The target is a response regulator from Eubacteriales, possibly a single domain of it.

Target sequence: MNILVIDNDPAELERLTACLQEKGADVKVTAFTDPLLAVKYGYNNPVDVVYAKTDMRGLGGEDVARLLRNIHPDIRIELQDT

Starting antibody Fv, with VH and VL each numbered sequentially: VH: EVQLVESGGGLVQPGRSLRLSCAASGFTLSDYSMHWARQVPGKGLEWVSGISANMGRTEYADSVKGRFAMSRDNAKNSLYLEMNSLRTEDTALYYCAKEDYSYDDPSVGGMDVWGQGTTVTVSS VL: DIQMTQSPSSLSASVGDRVTITCRASQSIYNALSWYQQKPGKAPKLLINSASTLQSGVPPWFSGSGSGTDFTLTISSLQPEDFATYYCQQDFLHPYTFGQGTKVEIK

Modelled complex:
């Protein structure tokens, strides 16, 4: 399972990444503080689930979700609020 | 040394087909998004098509969609553009280009390596 | 499709001049903009990506700014080697699109 995690805050990003990596041996977590880099990653790589902060600098979580769903129509989106 | 070399251009009549090749050296082609762009002599640049890195997903400009097919051969480290049903407006210098991609670096994007191009002329 | 409009189409300038080229997107592309330099008979050369990130080996008198829809390439002190055509390009959504180009000529 390929999980993408996006949050401008590095500490929150690390916390969520660690939590998700504990889900099992078949879980691959890739993390970004820059949402545009995350979208470009998703253009090039398989993504099954995205955990994205709703409010981010530059590109917000809802915009990330829209862009990645165009590439990965069956992607699961988990927006994270403050 | 990172290098891209295009070949396969020439003079063809409208309605015919042509296959362009792009040989890559100094990097693994499938690690990067790769693109074809073209330039009519004395005019600007136009993006033609792209192929994503690991997934190999292809995308096309509307002007060529359904007529052109982009592919890659990882064993030969080569990129191809099959051009079918050619039109006079497809006449251009065709470049292949490597997109710069690094998820660890905030400077992501842009085509950082280009070939010298191969000329396609579609004329009656 | 996202249209990219460059301004001006051409300009004449002298060595040492400050040159400003603008690029406008038809919708927000955030910071997903690149600038290229092209000299006659040569392939384009990437100068700037992500609106403002200078590529390795590009002279420090080049800079980029802007986000959203309005972007600027600045050449703070034009050098003899900088006479060329400049293109902006968005890489936010496929199809990627280029501006029509700005030719910088010697005055």
């Amino acid at each position: 399972m390929n999980i993408l995690v996006i949050d401008n805050d590095p500490a929150e990003l690390e916390r969520l990444t660690a939590c998700l990596q504990e889900k099992g041996a078949d879980v691959k977590v890739t993390a970004f503080t820059d949402p545009l880099l995350a979208v470009k990653y998703g253009y090039n790589n398989p993504v099954d689930v995205v955990y994205a902060k709703t409010d981010m600098r530059g590109l917000g979580g809802e915009d990330v979700a829209r862009l990645l769903r165009n590439i990965h129509p069956d992607i699961r989106i988990e927006l994270q609020d403050t | 040394e990172v290098q891209l070399v295009e070949s396969g251009g020439g003079l063809v009549q409208p309605g015919r087909s042509l296959r362009l090749s792009c040989a890559a050296s100094g990097f693994t082609l499938s690690d990067y998004s790769m693109h074809w762009a073209r330039q009519v002599p004395g005019k600007g640049l136009e993006w033609v098509s792209g192929i994503s890195a690991n997934m190999g997903r292809t995308e096309y400009a509307d002007s060529v969609k359904g007529r052109f097919a982009m592919s890659r051969d990882n064993a030969k480290n080569s990129l191809y553009l099959e051009m079918n049903s050619l039109r006079t407006e497809d006449t251009a210098l065709y470049y292949c280009a490597k997109e710069d991609y690094s998820y660890d670096d905030p400077s992501v994007g842009g085509m950082d390596v280009w070939g010298q191009g191969t000329t396609v002329t579609v004329s009656s | 499709d996202i249209q990219m409009t460059q301004s001006p189409s051409s300009l004449s300038a002298s060595v040492g001049d400050r040159v400003t080229i603008t690029c406008r997107a038809s919708q927000s592309i955030y910071n997903a903009l690149s600038w290229y330099q092209q000299k006659p008979g040569k392939a384009p050369k990437l100068l700037i990506n992500s609106a403002s990130t200078l590529q390795s080996g590009v002279p420090p008198w080049f800079s980029g700014s802007g986000s959203g829809t309005d972007f600027t390439l600045t050449i703070s002190s034009l050098q003899p080697e900088d006479f060329a055509t400049y293109y902006c390009q968005q890489d936010f959504l496929h199809p990627y699109t280029f501006g029509q180009g700005t030719k910088v000529e010697i005055k």

All structures and binding effects described here, however plausible, are computed predictions rather than measurements.

The first variant carries VL Y96G in CDR-L3, where the tyrosine only grazes target Lys40. It is expected to bind about as well as the starting design, which remains the working design. Glycine makes no lasting contact, and VL Asp91 loses its backbone hydrogen bond to target Lys40. The ring apparently contributes little at this stage.

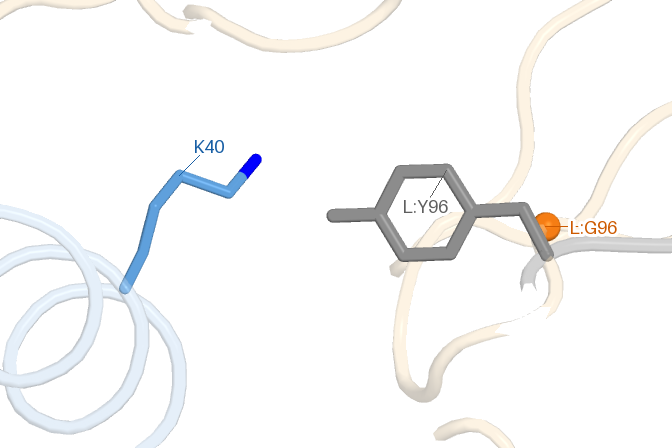
VL Y96G beside target Lys40, with the old side chain in gray, the new residue in orange and the target in blue. Each close-up shows one of several predicted models, with close polar atoms joined by dashes; the discussion ignores those that don't recur across predictions.

VH A53K replaces a CDR-H2 alanine that rests against target Asn44 and hydrogen-bonds to it through the backbone. A weaker binder is expected, so alanine stays. The variant cannot be placed reliably on the target. A long, charged side chain probably fits poorly where the backbone approaches so closely.

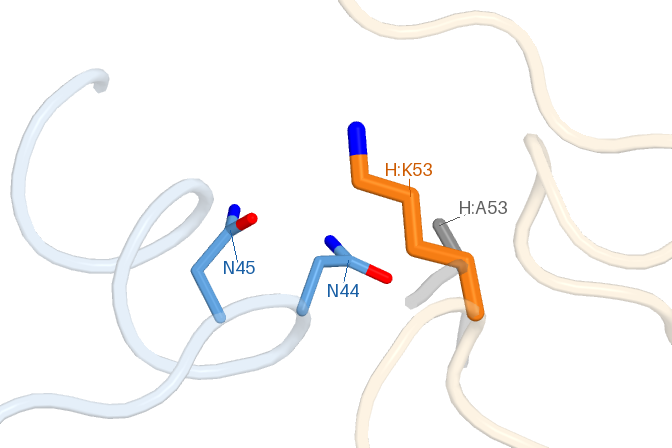
VH A53K with target Asn44 and Asn45.

In CDR-L3, VL F92W enlarges a residue that lies against target Leu36 and Leu67 and makes a backbone hydrogen bond to target Tyr43. This variant is expected to be a weaker binder and is dropped. Its binding geometry is uncertain, but the indole may be too bulky for this leucine-lined patch.

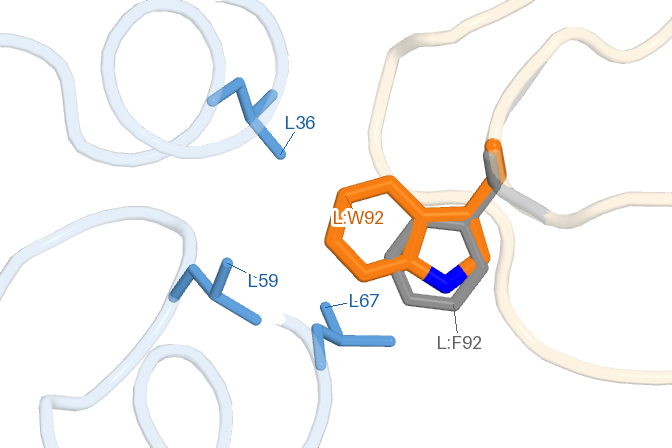
VL F92W with target Leu36, Leu59 and Leu67.

VH D105S and VL Y30F come together. VH Asp105 in CDR-H3 has no stable target contact, while VL Tyr30 in CDR-L1 covers target Gly58 and Leu59 and hydrogen-bonds to target Asp63. The pair is expected to give a much weaker binder, and neither is kept. No dependable bound arrangement emerges. Losing the tyrosine hydroxyl is a plausible cause, but its effect cannot be separated from that of removing the CDR-H3 charge.

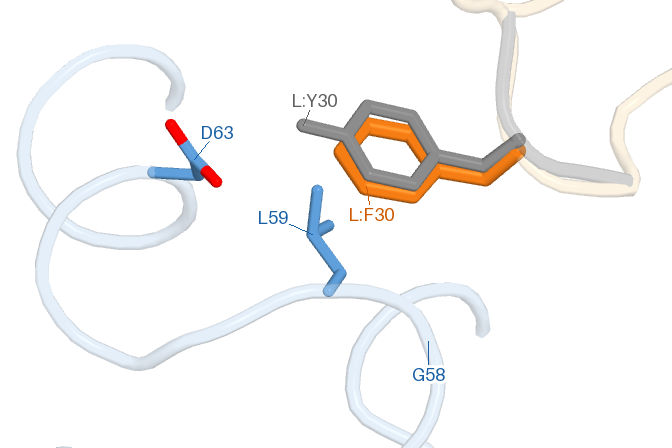
VL Y30F laid onto the working design's pose, with target Gly58, Leu59 and Asp63.

VH S52T adds a methyl group to a CDR-H2 serine that sits against target Asn44. Expected binding is essentially unchanged, and serine stays. Threonine keeps that contact, although VH Met55 loses its backbone hydrogen bond to the same asparagine and VH Tyr101 no longer rests on target Lys40 and Tyr41. A small polar substitute seems tolerable here.

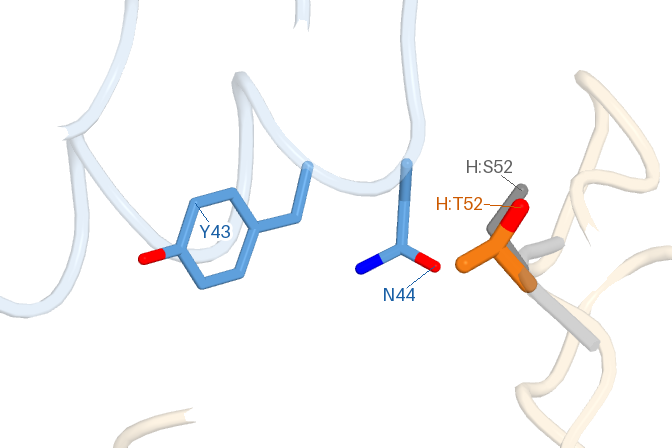
VH S52T with target Tyr43 and Asn44.

VH A53V puts a branched side chain in place of the alanine that touches and hydrogen-bonds to target Asn44. The result is expected to be a weaker binder and is set aside. Its position on the target is unresolved. Since valine and lysine both do worse, limited room is a likelier explanation than charge alone.

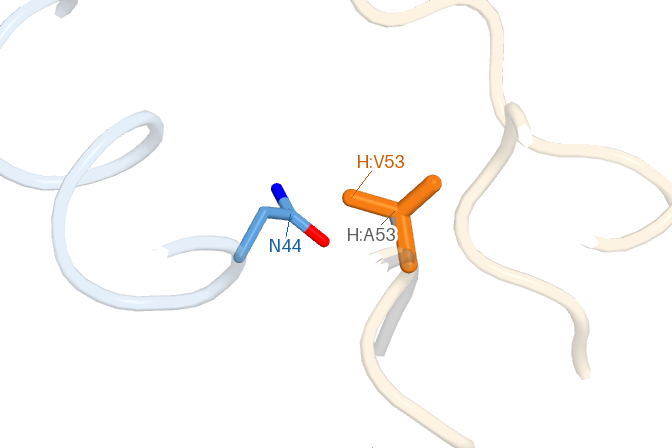
VH A53V with target Asn44.

VL Y30L exchanges the tyrosine that contacts target Gly58, Leu59 and Asp63 for an aliphatic residue. Binding is expected to weaken, so the working design keeps tyrosine. The new contacts cannot be assigned with confidence. Leucine has neither a hydroxyl nor a flat ring, and may sit less well over the target's glycine-containing loop.

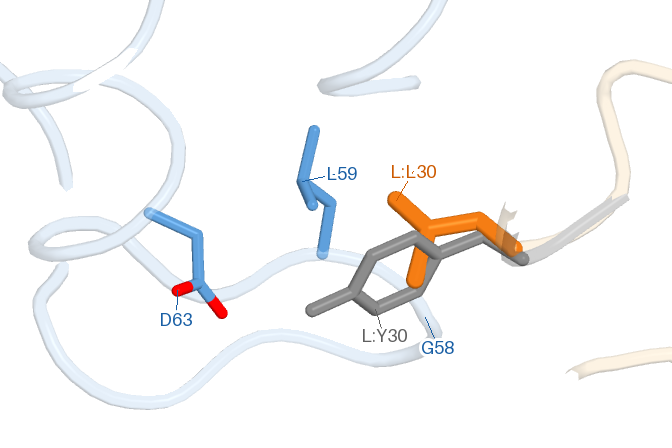
VL Y30L laid onto the working design's pose, with target Gly58, Leu59 and Asp63.

In CDR-H1, VH S33A removes a hydroxyl that hydrogen-bonds to target Asn44. This variant is expected to be a stronger binder and becomes the working design. Alanine only brushes that asparagine, and VH Ser52 also eases away from it. The contacts do not explain the gain, though the serine's bond may not have repaid the cost of taking its hydroxyl out of water.

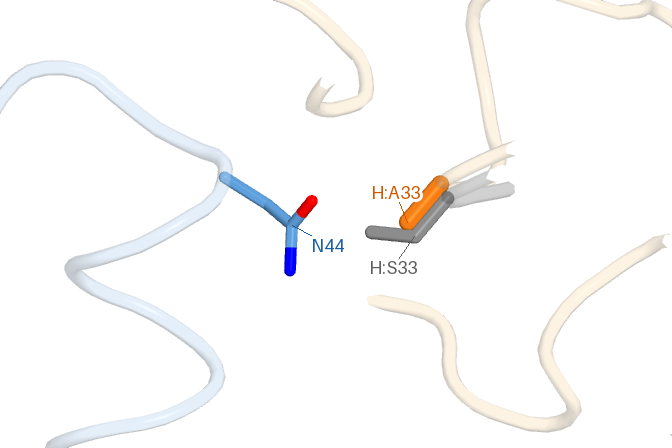
VH S33A with target Asn44.

VH S107E introduces a negative charge at a CDR-H3 serine with no persistent target contact. The expectation is a weaker binder, and the replacement is discarded. Glutamate finds no partner either. VH Ser52 regains its contact with target Asn44, but VH Val108 loses target Leu37, suggesting an indirect cost through a shift in the loop.

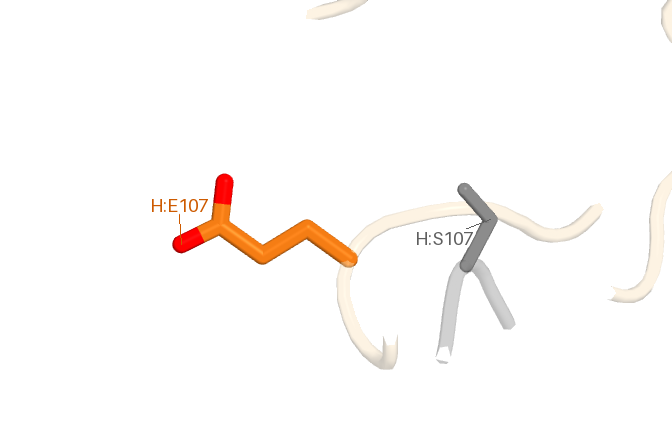
VH S107E, with the earlier binder laid onto the new pose and no target residue near enough to draw.

VH S52V alters the CDR-H2 serine, which now only skims target Tyr43 and Asn44. A much weaker binder is expected, and serine is retained. The variant has no well-defined placement. Threonine has nearly the same shape and is tolerated in the starting design, so the trouble may be branched, wholly nonpolar bulk beside the target's asparagine.

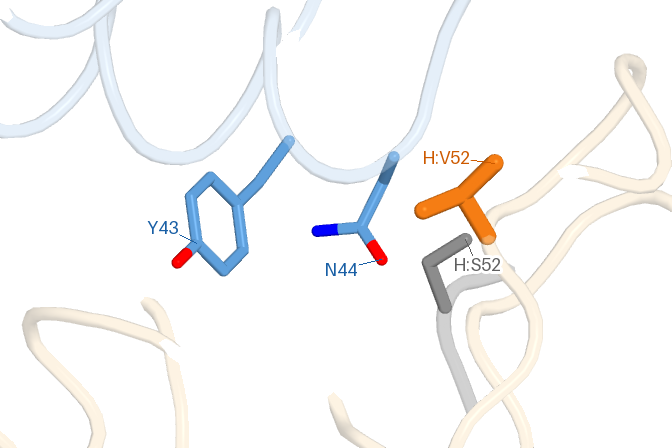
VH S52V with target Tyr43 and Asn44.

VH V108Y replaces a CDR-H3 valine that leans on target Leu37. The variant is expected to be a stronger binder and is carried forward. Tyrosine spans target Asp34, Leu36, Leu37 and Lys40. Elsewhere, VH Tyr103 gains a hydrogen bond to target Asn45, and VL His94 settles against target Tyr43. A side chain with a polar tip probably suits this mix of charged and hydrophobic residues better than valine does.

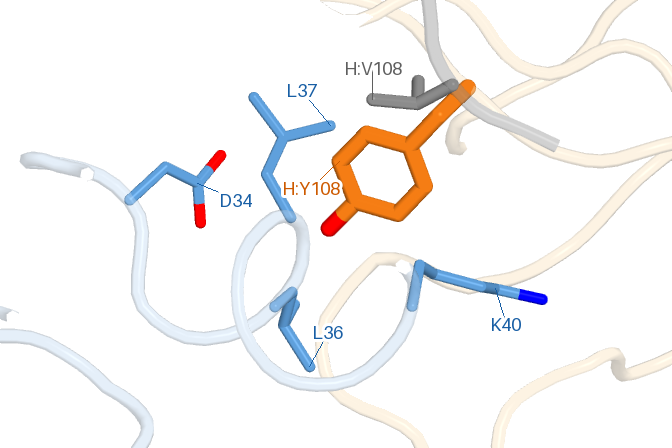
VH V108Y with target Asp34, Leu36, Leu37 and Lys40.

The next variant combines VH M55I and VH Y101G. The CDR-H2 methionine contacts target Asn44, Asn45, Pro46 and His72. The CDR-H3 tyrosine lies against target Lys40 and Tyr41 and hydrogen-bonds to the backbone of target Leu37 and Tyr41. Together the replacements are expected to make a stronger binder, and both enter the working design.

Isoleucine keeps only the two asparagine contacts, and glycine has no stable partner. VH Tyr103 leaves target Tyr41 and now bonds to target Asn45 through its backbone, VH Pro106 reaches target Phe32, and VH Tyr108 loses target Leu36. Glycine may let CDR-H3 settle differently, but neither replacement can be credited alone.

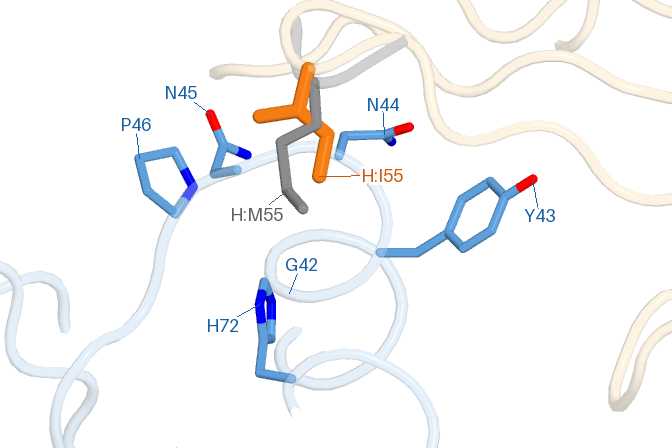
VH M55I with target Gly42 through Pro46 and His72.

VH Y108N shortens the residue that now hydrogen-bonds to target Asp34 and rests against both it and target Leu37. The variant is expected to be a comparable binder, so tyrosine stays. Asparagine makes only glancing contact with target Asp34, Leu37 and Lys40, while VH Pro106 picks up the leucine. Polarity may matter more than ring size here, or the proline may make up for the lost packing.

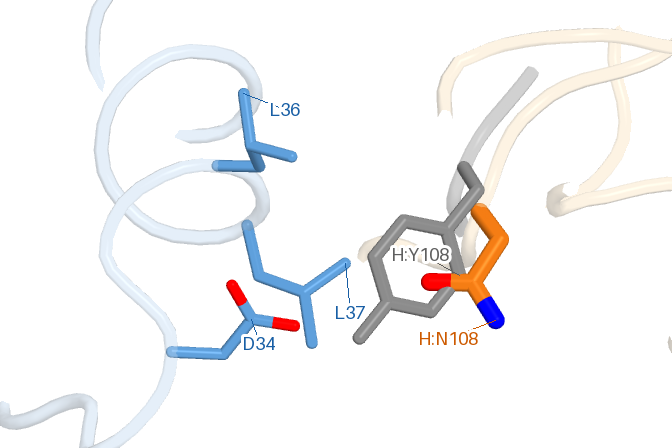
VH Y108N with target Asp34, Leu36 and Leu37.

VL Y30G removes the CDR-L1 ring lying over target Gly58 and Leu59. This is expected to give a much weaker binder and is not adopted. Glycine retains only a faint contact with target Gly58. VH Tyr108 regains target Leu36, while VH Arg57 loses target Tyr43. Even without its earlier bond to target Asp63, the tyrosine appears important, probably for the surface it covers.

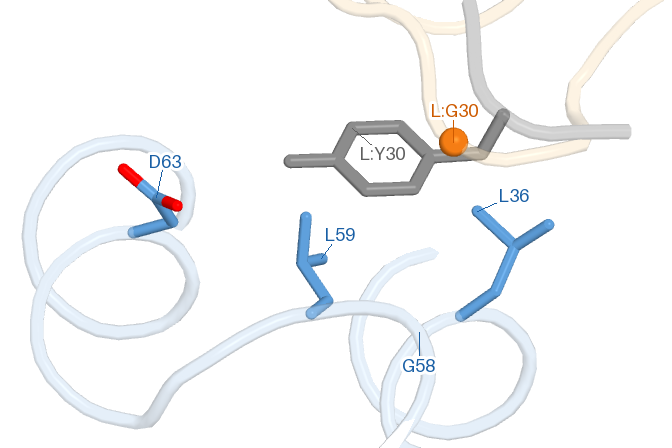
VL Y30G with target Leu36, Gly58, Leu59 and Asp63.

VH P106A and VH S107R change adjacent CDR-H3 residues. The proline sits against target Phe32, and the serine lightly touches target Leu37 and Lys40. Expected binding falls, and the working design is unchanged. Alanine just reaches target Leu37, and arginine has no lasting contact. VH Tyr103 loses its bond to target Asn45 and VH Tyr108 lets go of target Asp34, though it gains target Lys40 and VH Ile55 gains target Pro46. Lost proline rigidity, the long charged neighbor or both may unsettle the loop.

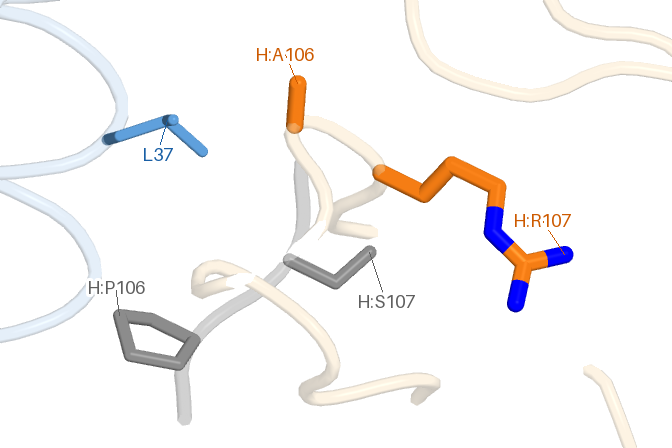
VH P106A and VH S107R near target Leu37, with the earlier binder laid onto the new pose.

VH S52G removes a CDR-H2 side chain that by now sits against target Tyr43 and Asn44. The variant is expected to bind about equally well, and serine remains. Glycine contacts both only lightly. VH Asn54 and VH Arg57 gain hydrogen bonds to the backbone of target Asn44 and Tyr43, respectively, while VL Asp91 and VL Tyr96 lose hydrogen bonds to target Lys40. These shifts may cancel, and the serine hydroxyl seems dispensable.

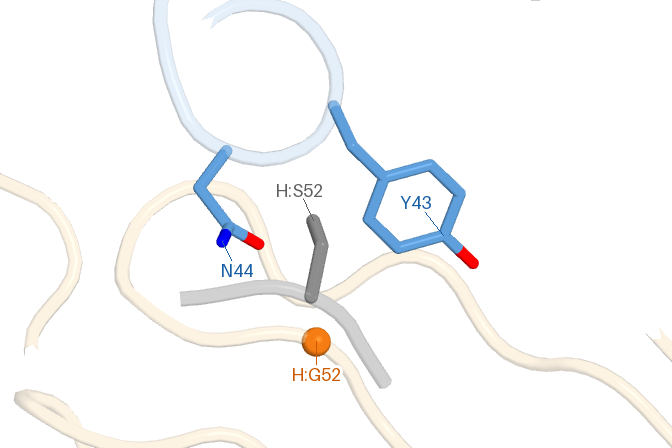
VH S52G with target Tyr43 and Asn44.

VL F92L replaces the CDR-L3 ring that now meets target Leu36, Leu59 and Leu67. A stronger binder is expected, and the replacement is kept. Of those three, leucine holds only Leu67, but it restores the backbone hydrogen bond to target Tyr43. VH Ile55, Tyr103 and Tyr108 gain packing with target Pro46, Asn45 and Leu36, respectively, while VH Ser52 and Arg57 lose theirs with target Tyr43. Given the tryptophan result, a smaller hydrophobic side chain probably lets the loop seat better.

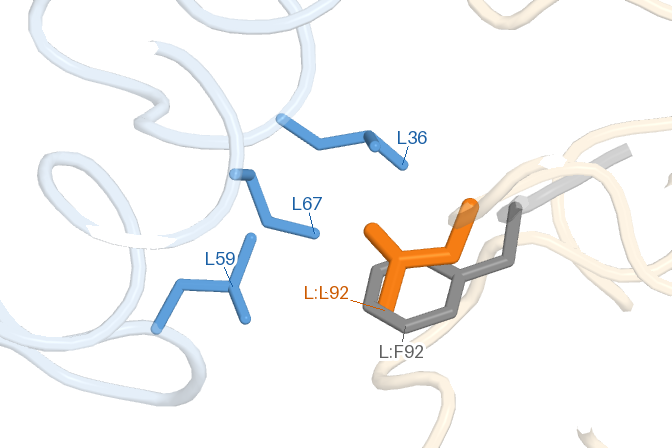
VL F92L with target Leu36, Leu59 and Leu67.

This last variant is the best design overall. It carries VH S33A, M55I, Y101G and V108Y with VL F92L, has a confidently modelled interface, and is expected to be a much stronger binder than the starting design.

Final sequence: VH: EVQLVESGGGLVQPGRSLRLSCAASGFTLSDYAMHWARQVPGKGLEWVSGISANIGRTEYADSVKGRFAMSRDNAKNSLYLEMNSLRTEDTALYYCAKEDGSYDDPSYGGMDVWGQGTTVTVSS VL: DIQMTQSPSSLSASVGDRVTITCRASQSIYNALSWYQQKPGKAPKLLINSASTLQSGVPPWFSGSGSGTDFTLTISSLQPEDFATYYCQQDLLHPYTFGQGTKVEIK

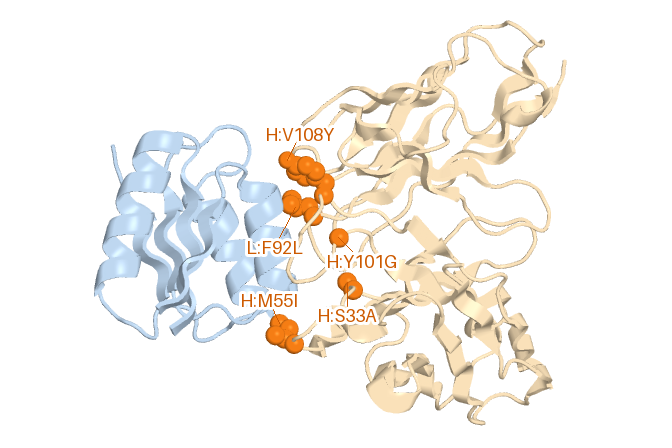
The final complex, with the target in pale blue, the binder in pale orange and side chains that differ from the start as orange spheres.

Against this target, the predictions favor a binder that surrounds target Lys40 with polar partners and covers the nearby leucines. VH Glu99 and VL Asp91 form salt bridges to that lysine, although neither is tested by replacement, and VL Tyr96 adds a hydrogen bond. Tyrosine is preferred at VL 30, over target Leu36, Gly58 and Leu59, and leucine is preferred to an aromatic at VL 92, beside target Leu67. At VH 108, near target Asp34 and Leu37, a side chain with a polar end is favored, with tyrosine and asparagine about equal.

Around target Asn44 and Asn45, the predictions favor compact residues: alanine at VH 33 and VH 53, and serine, threonine or glycine at VH 52. VH Asn54 and the VH Tyr103 backbone supply hydrogen bonds there. VH Ile55 and Gly101 are supported only as a pair, and VH Pro106 and Ser107 are best kept together. The predictions argue against larger side chains at VH 53, valine at VH 52, tryptophan at VL 92, long charged residues at VH 107 and the loss of VL Tyr30.